Minibinder substitutions against a Sporocytophaga 3-hydroxyacyl-ACP dehydratase

The binder covers a stretch of helix, neighbouring strands and surrounding loops on this 3-hydroxyacyl-ACP dehydratase from Sporocytophaga, a surface that mixes hydrophobic side chains, charged groups and exposed backbone. The binder is a 90-residue miniprotein. All structures and outcomes here come from computational prediction, not from experiment.

Target sequence: MVDKLLYSDDAKTISGLTIKEDNIFSYNGYFREPGLVENMAQTAALRMGYEINRQKSDINGDLKGAPVGYIGAIKGLKIHSLPPIQSELITEVRFENEVMGVLLIKAFCTCNGNAVAECEMKIFVKKD

Starting binder: DVFRRLVDRFERMSPAEKRQFYLEKRDLWQELLDVARANGGELDDFFLRDPDGRVRGLRVRGPNMDNPAVQARLQRLARQLAEHAVVFFN

Structure prediction before any mutation:
Amino acid sequence: MVDKLLYSDDAKTISGLTIKEDNIFSYNGYFREPGLVENMAQTAALRMGYEINRQKSDINGDLKGAPVGYIGAIKGLKIHSLPPIQSELITEVRFENEVMGVLLIKAFCTCNGNAVAECEMKIFVKKD
Amino acid sequence: DVFRRLVDRFERMSPAEKRQFYLEKRDLWQELLDVARANGGELDDFFLRDPDGRVRGLRVRGPNMDNPAVQARLQRLARQLAEHAVVFFN
Repeated sequence: MVDKLLYSDDAKTISGLTIKEDNIFSYNGYFREPGLVENMAQTAALRMGYEINRQKSDINGDLKGAPVGYIGAIKGLKIHSLPPIQSELITEVRFENEVMGVLLIKAFCTCNGNAVAECEMKIFVKKD
Repeated sequence: DVFRRLVDRFERMSPAEKRQFYLEKRDLWQELLDVARANGGELDDFFLRDPDGRVRGLRVRGPNMDNPAVQARLQRLARQLAEHAVVFFN
């Protein structure tokens, strides 16, 4: 549920997603709430430094694709609106804390400058 | 541990199985949100799994959230959703 990485540093990661009609989370012309939750979580997982630089490993063909994690907790989930088909969803994740492989993040989704969704999450990420 | 087990299971899935996994995740989330909203609830905390892998359930606040049947349905959905907690990039 993420098309592109727009920005990443130690404090935040920003992703982009073009909402397509055939996306499994799109329904009746809109990207639905379950898709927003997944998008925020996948944006948090993008922060792992190796996935941006993984092009070297993909060129070699030896390593698996993007990293996998899981959602341990979600707090304060608010969905203000749903993005329509053909719109661009912009998601910013800010990293509040990381302790022993557990990321505490705050996520904000916007579409055309309007608030779409927000939450806090704890993400457990596989480290190899 | 639970994290490794969930990740290993997901990584062994075929493309068709991964699509079904996400469809189930979608349906579980949608039902959970719909049940909460229909009962005037706001989701405050989801604890799909804590760091030791235990499912803790969820806390929901709202006027009809003390109803035992509503709570039982929400907790069942949260437990099912915890089995779909894996995040994957496509």

Substitutions are always in the binder, and each step is compared with the running best, initially the starting design.

Step 1. The predicted affinity of the Gln30Asn and Arg37Thr variant comes out behind the running best. In the second helix, Gln30 rests against target Pro34, which the shorter Asn only grazes. Arg37 forms a salt bridge with target Glu33, while Thr makes no lasting contact. Lost reach and lost charge pairing are both plausible causes.

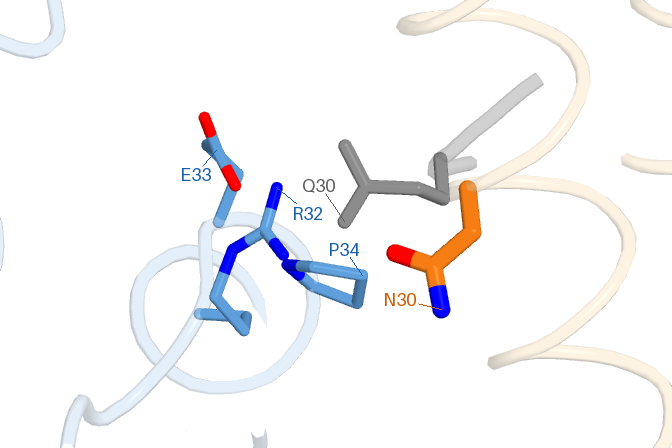
Gln30Asn beside target Arg32, Glu33 and Pro34, with the old side chain gray, the new one orange and target residues blue. Throughout, dashed lines are the polar contacts of just the one model drawn; the text follows the consensus of the predictions, so the two can differ.

Step 2. With Trp29Leu in place, the binder is predicted to match the running best. Trp29, in the second helix, covers target Pro34, Val37 and Ile74. Leu gives up Ile74, which binder Phe47 picks up, so a smaller hydrophobic group appears sufficient. The substitution is not kept.

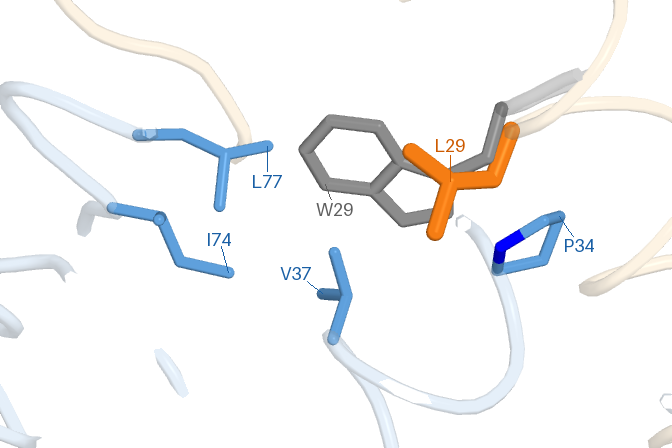
Trp29Leu with target Pro34, Val37, Ile74 and Leu77.

Step 3. Next are Gln30Glu, Phe47Thr and Asn90Thr, which together leave predicted binding about the same and are not kept. Glu30 retains target Pro34 and pairs with target Arg32, but sits near the like-charged target Glu33, so attraction and repulsion may cancel. In the loop, Thr47 loosens the contact Phe47 has with target Ala73. Terminal Thr90 scarcely reaches the target.

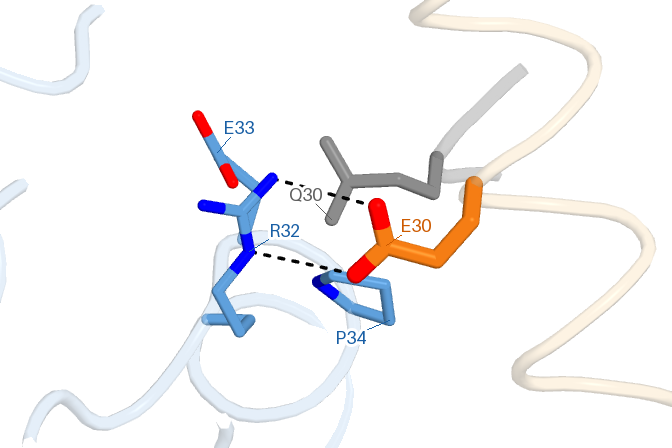
Gln30Glu with target Arg32, Glu33 and Pro34.

Step 4. Against the target, the form with Glu11Gln, Arg26Tyr and Val86Ser is predicted to perform worse than the running best. The model cannot place this binder reliably, so its new contacts are unknown. Beforehand, Glu11 in the first helix pairs with target Lys126, Arg26 in the second hydrogen-bonds to the backbone of target Ile24, and Val86 in the tail only skims the surface. No single substitution can be blamed.

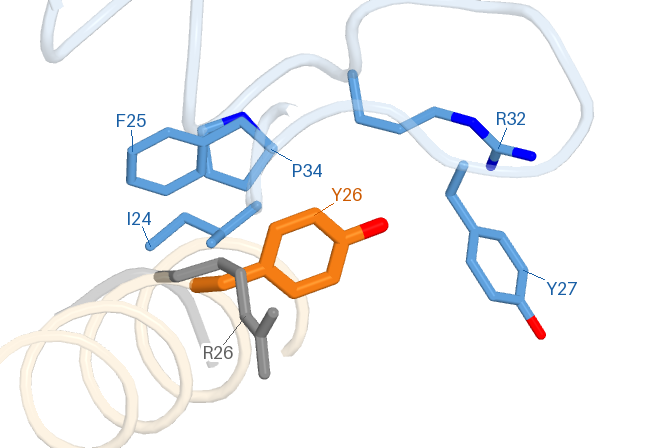
Arg26Tyr with target Ile24, Phe25, Tyr27, Arg32 and Pro34.

Step 5. If the binder is given Phe3Trp and Leu48Tyr, it will likely bind no differently, by prediction. In the first helix, Trp3 keeps the contacts of Phe3 with target Tyr70, Phe124, Val125 and Lys126, but not Gly69. In the loop, Tyr48 loses both the contact with target Ile71 and the backbone hydrogen bond to target Gly72. The added bulk brings no evident gain, and neither is kept.

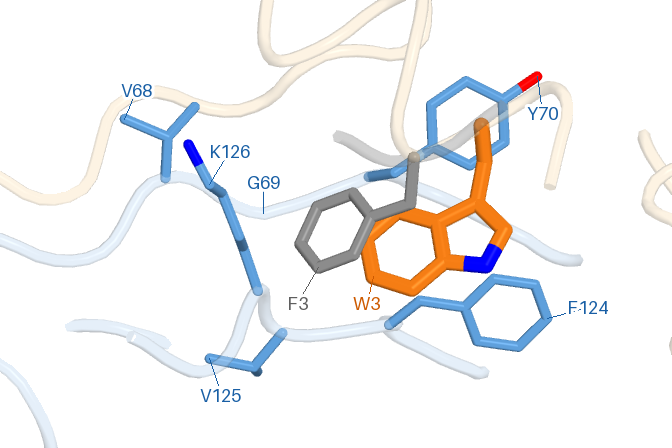
Phe3Trp with target Val68 through Tyr70 and Phe124 through Lys126.

Step 6. Checked in silico, Leu23Tyr, Trp29Val and Val86Met look like a wash and are set aside. In the second helix, Tyr23 meets target Ile24 as Leu does, while the small Val29 retains only target Pro34. Met86 extends from the tail to target Pro67 and Tyr70, possibly offsetting that loss.

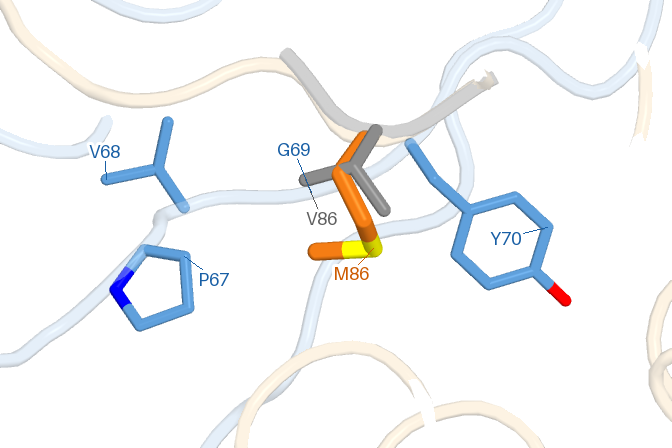
Val86Met with target Pro67, Val68, Gly69 and Tyr70.

Step 7. The Phe3Tyr and Phe46Asn variant comes out behind the running best in predicted affinity. Tyr3 keeps only target Tyr70 from the broad patch under Phe3. Asn46, in the first strand, preserves both the backbone hydrogen bond and the contact with target Ile74. A polar amide may suit that hydrophobic neighbour poorly, but the pair cannot be separated here.

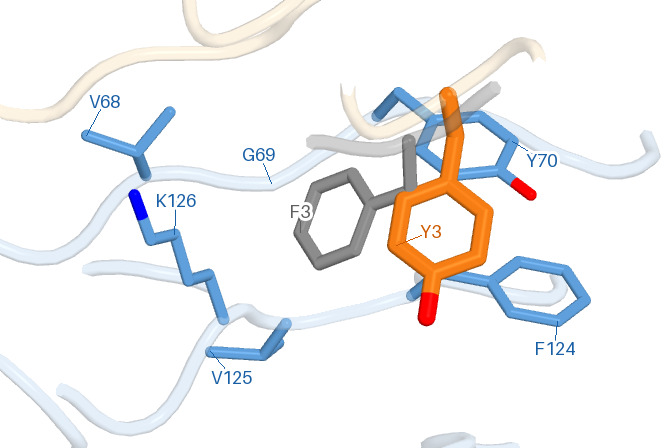
Phe3Tyr with target Val68 through Tyr70 and Phe124 through Lys126.

Step 8. With Phe3Tyr and Leu33Phe in place, the binder is predicted to outperform the running best, and both carry forward. Leu33, in the second helix, touches only target Glu33, whereas the Phe ring also reaches target Val37, Leu77 and Ile79, plausibly filling a hydrophobic hollow. Binder Asp44 gains a backbone hydrogen bond to target Leu77. This time Tyr3 holds its whole patch and hydrogen-bonds to the backbone of target Val68 and Lys126. Given step 7, its effect seems to depend on the accompanying substitution.

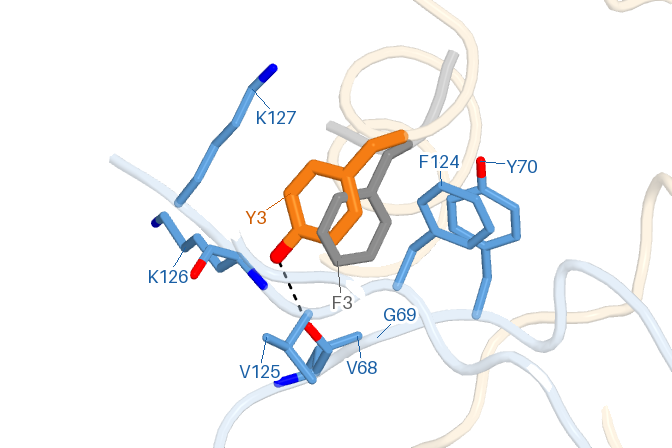
Phe3Tyr with target Val68 through Tyr70 and Phe124 through Lys127.

Step 9. Lys25Pro comes next, and it hurts predicted binding badly. Lys25 forms a salt bridge with target Glu38, while Pro makes no lasting contact. Proline also lacks the backbone hydrogen that a helix relies on, so it may distort the second helix. Consistent with that, binder Leu23 and Gln30 lose contacts with target Ile24 and Glu33, respectively.

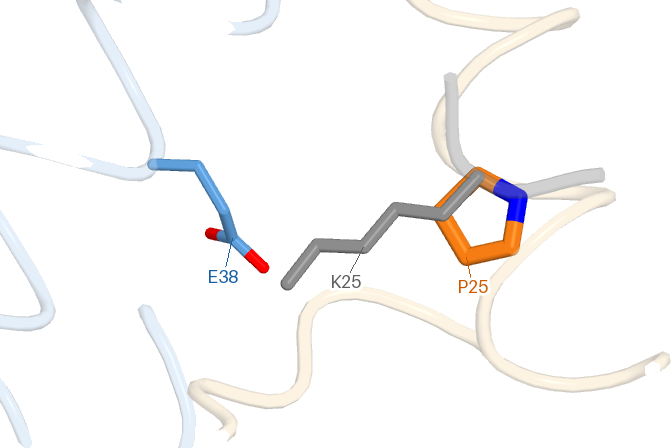
Lys25Pro with target Glu38.

Step 10. The form with Phe46Leu, Ala85Met and Phe88Ser is computed to perform better than the running best, and replaces it. In the tail, Met85 keeps the backbone hydrogen bond and contact with target Ile71 and adds target Tyr70, a reasonable fit for a long, flexible hydrophobic chain. Ser88 still touches target Val68. Leu46 keeps its backbone bond to target Ile74 but sheds side-chain contact with Ile74 and Leu77. Binder Asp8 also gains a salt bridge to target Lys126. The credit belongs to the set.

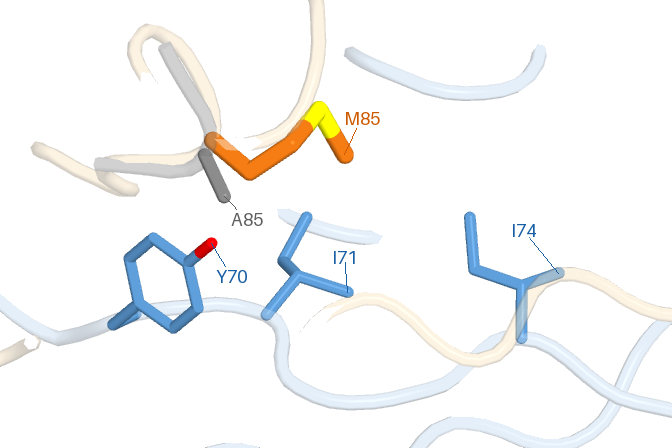
Ala85Met with target Tyr70, Ile71 and Ile74.

Step 11. Given Arg61Tyr and Val87Lys, the binder is expected to bind worse. In the tail, Val87 sits against target Ala41 and Ile71. Lys leaves Ile71 and instead forms a salt bridge with target Glu38 and a hydrogen bond with target Gln42. These polar gains may not repay the cost of putting a charge in a hydrophobic spot. Tyr61, in the second strand, also loses the faint contact of Arg61 with target Leu77.

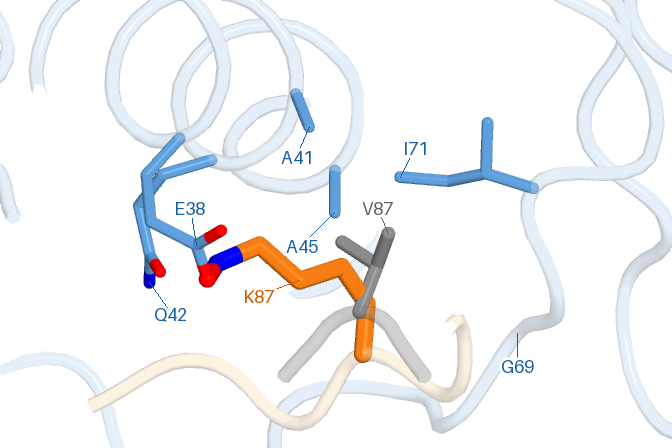
Val87Lys with target Glu38, Ala41, Gln42, Ala45, Gly69 and Ile71.

Step 12. Modelled alone, Arg4Gln looks like a wash and is not kept. Arg4, in the first helix, has no lasting target contact, while Gln leans against target Lys126. Touching a flexible lysine at the rim seems to add little.

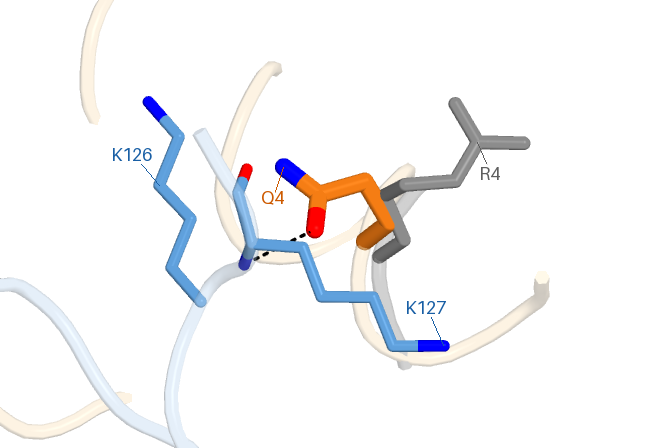
Arg4Gln with target Lys126 and Lys127.

Step 13. The predicted affinity of the Arg4Gln and Phe10Tyr variant comes out even with the running best, which stands. Gln4 again meets target Lys126. Further along the helix, Tyr10 settles against target Val68, which Phe10 only brushes, but the closer contact brings no apparent benefit.

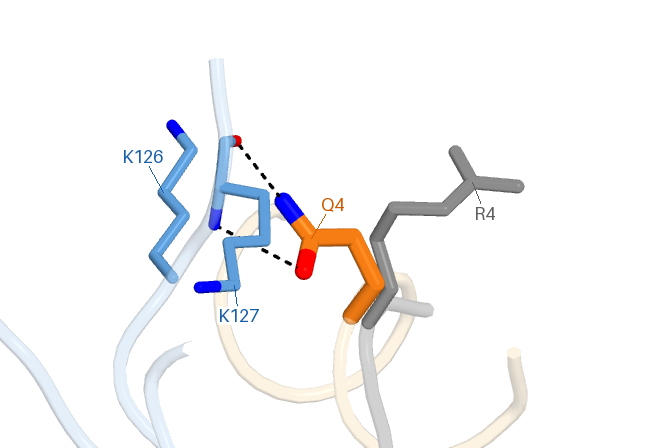
Arg4Gln, in the variant that also has Phe10Tyr, with target Lys126 and Lys127.

Step 14. With Arg26Ile and Phe89His in place, the binder is predicted to match the running best, and neither is kept. Ile26 trades the hydrogen bond to the backbone of target Ile24 for nonpolar contact with that residue, and stays on target Phe25. In the tail, His89 leaves target Ala45, Leu46 and Leu63 for Ala66. Neither original side chain appears indispensable.

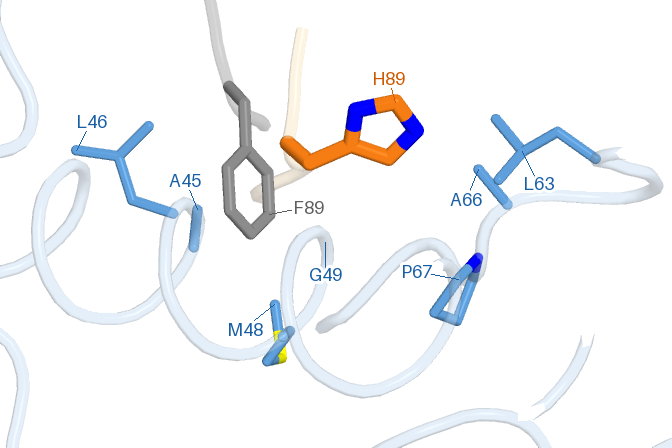
Phe89His with target Ala45, Leu46, Leu63, Ala66 and Pro67.

Step 15. Now take Val60Thr and Phe89Ala, which help predicted binding and carry forward. Position 60, in the second strand, makes no lasting target contact with either side chain. Ala89 still meets target Ala45 and Leu46, though not Leu63, and binder Val87 gains contact with target Gly69. A small residue may let the tail lie more comfortably, but the contacts do not clearly explain the gain.

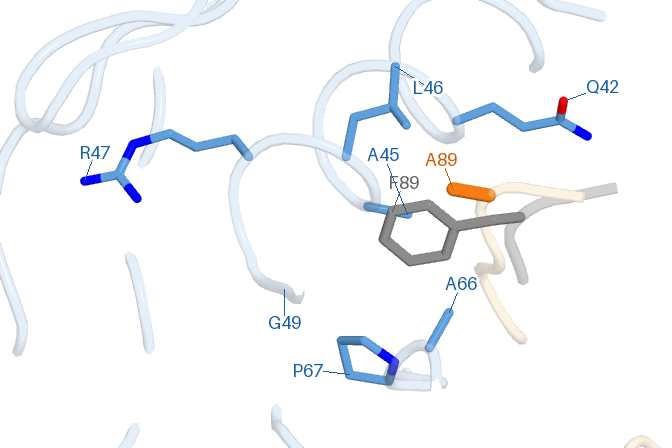
Phe89Ala with target Gln42, Ala45, Leu46, Ala66 and Pro67.

Step 16. Against the target, the form with Tyr22Leu, Trp29Leu and Asp45Glu is predicted to perform better, and becomes the running best. In the second helix, Tyr22 touches only target Glu38, while Leu adds the hydrophobic target Ile24 and Phe25. Leu29 again keeps target Pro34 and Val37, and this time binder Leu46 takes up target Ile74. Glu45, in the first strand, stays against target Lys75 but loses a hydrogen bond to the backbone of target Gly76. Since Trp29Leu alone is neutral in step 2, Leu22 is a plausible contributor, though it is not isolated.

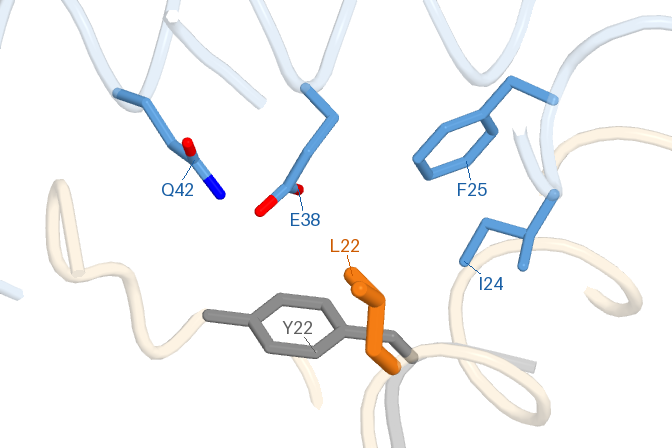
Tyr22Leu with target Ile24, Phe25, Glu38 and Gln42.

Step 17. If the binder is given Pro51Ala, it is expected to bind better, and the substitution is kept. In the running best this loop position has no lasting target contact, and Ala makes none either. Binder Met85 regains target Tyr70, while binder Phe47 withdraws from target Ala73 and Ile74. The effect is presumably indirect, perhaps through a less constrained loop.

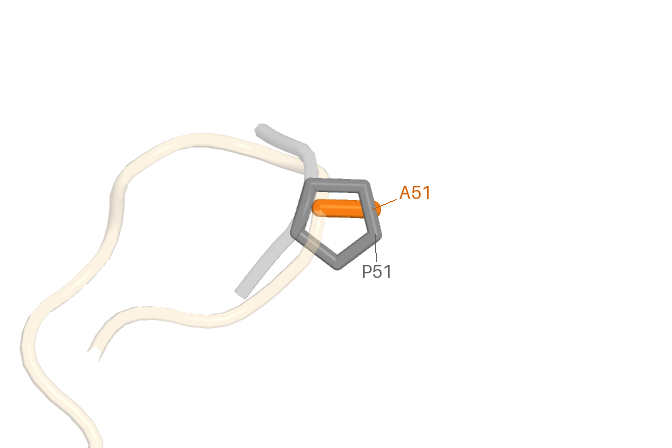
Pro51Ala, with no target residue near enough to draw.

Step 18. Checked in silico, Phe33Val and Phe47Ile look like a major downgrade and are dropped. Val33 keeps only target Glu33, vacating Val37, Leu77 and Ile79, and binder Asp44 and Arg61 lose their hydrogen bonds to the backbone of target Leu77. Position 47 only grazes the target before and after, and tolerates Thr in the step 3 combination. The lost ring at 33 is therefore the likelier cause.

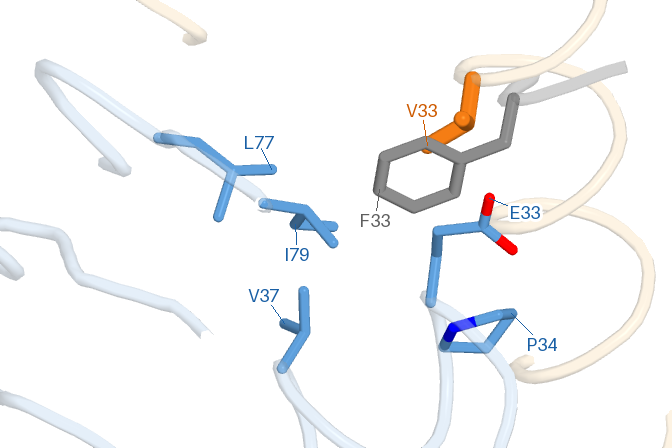
Phe33Val with target Glu33, Pro34, Val37, Leu77 and Ile79.

The overall best is the design from step 17, which combines the substitutions of steps 8, 10, 15, 16 and 17. It is predicted to bind far better than the start, and its interface is modelled with confidence.

Final binder: DVYRRLVDRFERMSPAEKRQFLLEKRDLLQELFDVARANGGELDELFLRDADGRVRGLRTRGPNMDNPAVQARLQRLARQLAEHMVVSAN

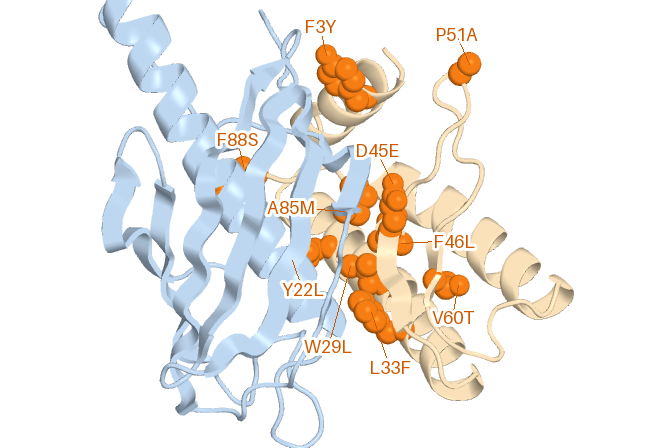
The whole final complex, with the target pale blue, the binder pale orange and side chains that differ from the start as orange spheres.

For this target, the predictions favor a second helix with an aromatic ring at binder position 33, reaching target Val37, Leu77 and Ile79. Leucine suits position 22, beside target Ile24 and Phe25, and suffices at 29, over target Pro34 and Val37. Binder Lys25 and Arg37 supply positive partners for target Glu38 and Glu33. In the first helix, the best design sets an aromatic residue at 3 against target Tyr70 and Phe124, with acids at 8 and 11 near target Lys126.

The predictions also favor keeping the backbone hydrogen bonds from binder positions 44 and 46 to the target's Ile74 to Leu77 stretch, and from 85 and 87 to target Ile71 and Gly69. Hydrophobic side chains suit 46, 85 and 87, small ones suffice at 88 and 89, and Ala is preferred to Pro at 51. Proline at 25 is the clearest thing to avoid. Shrinking 33, shortening 30 and 37 together, placing Asn at 46 and placing Lys at 87 also accompany weaker predicted binding, although each is seen only in combination.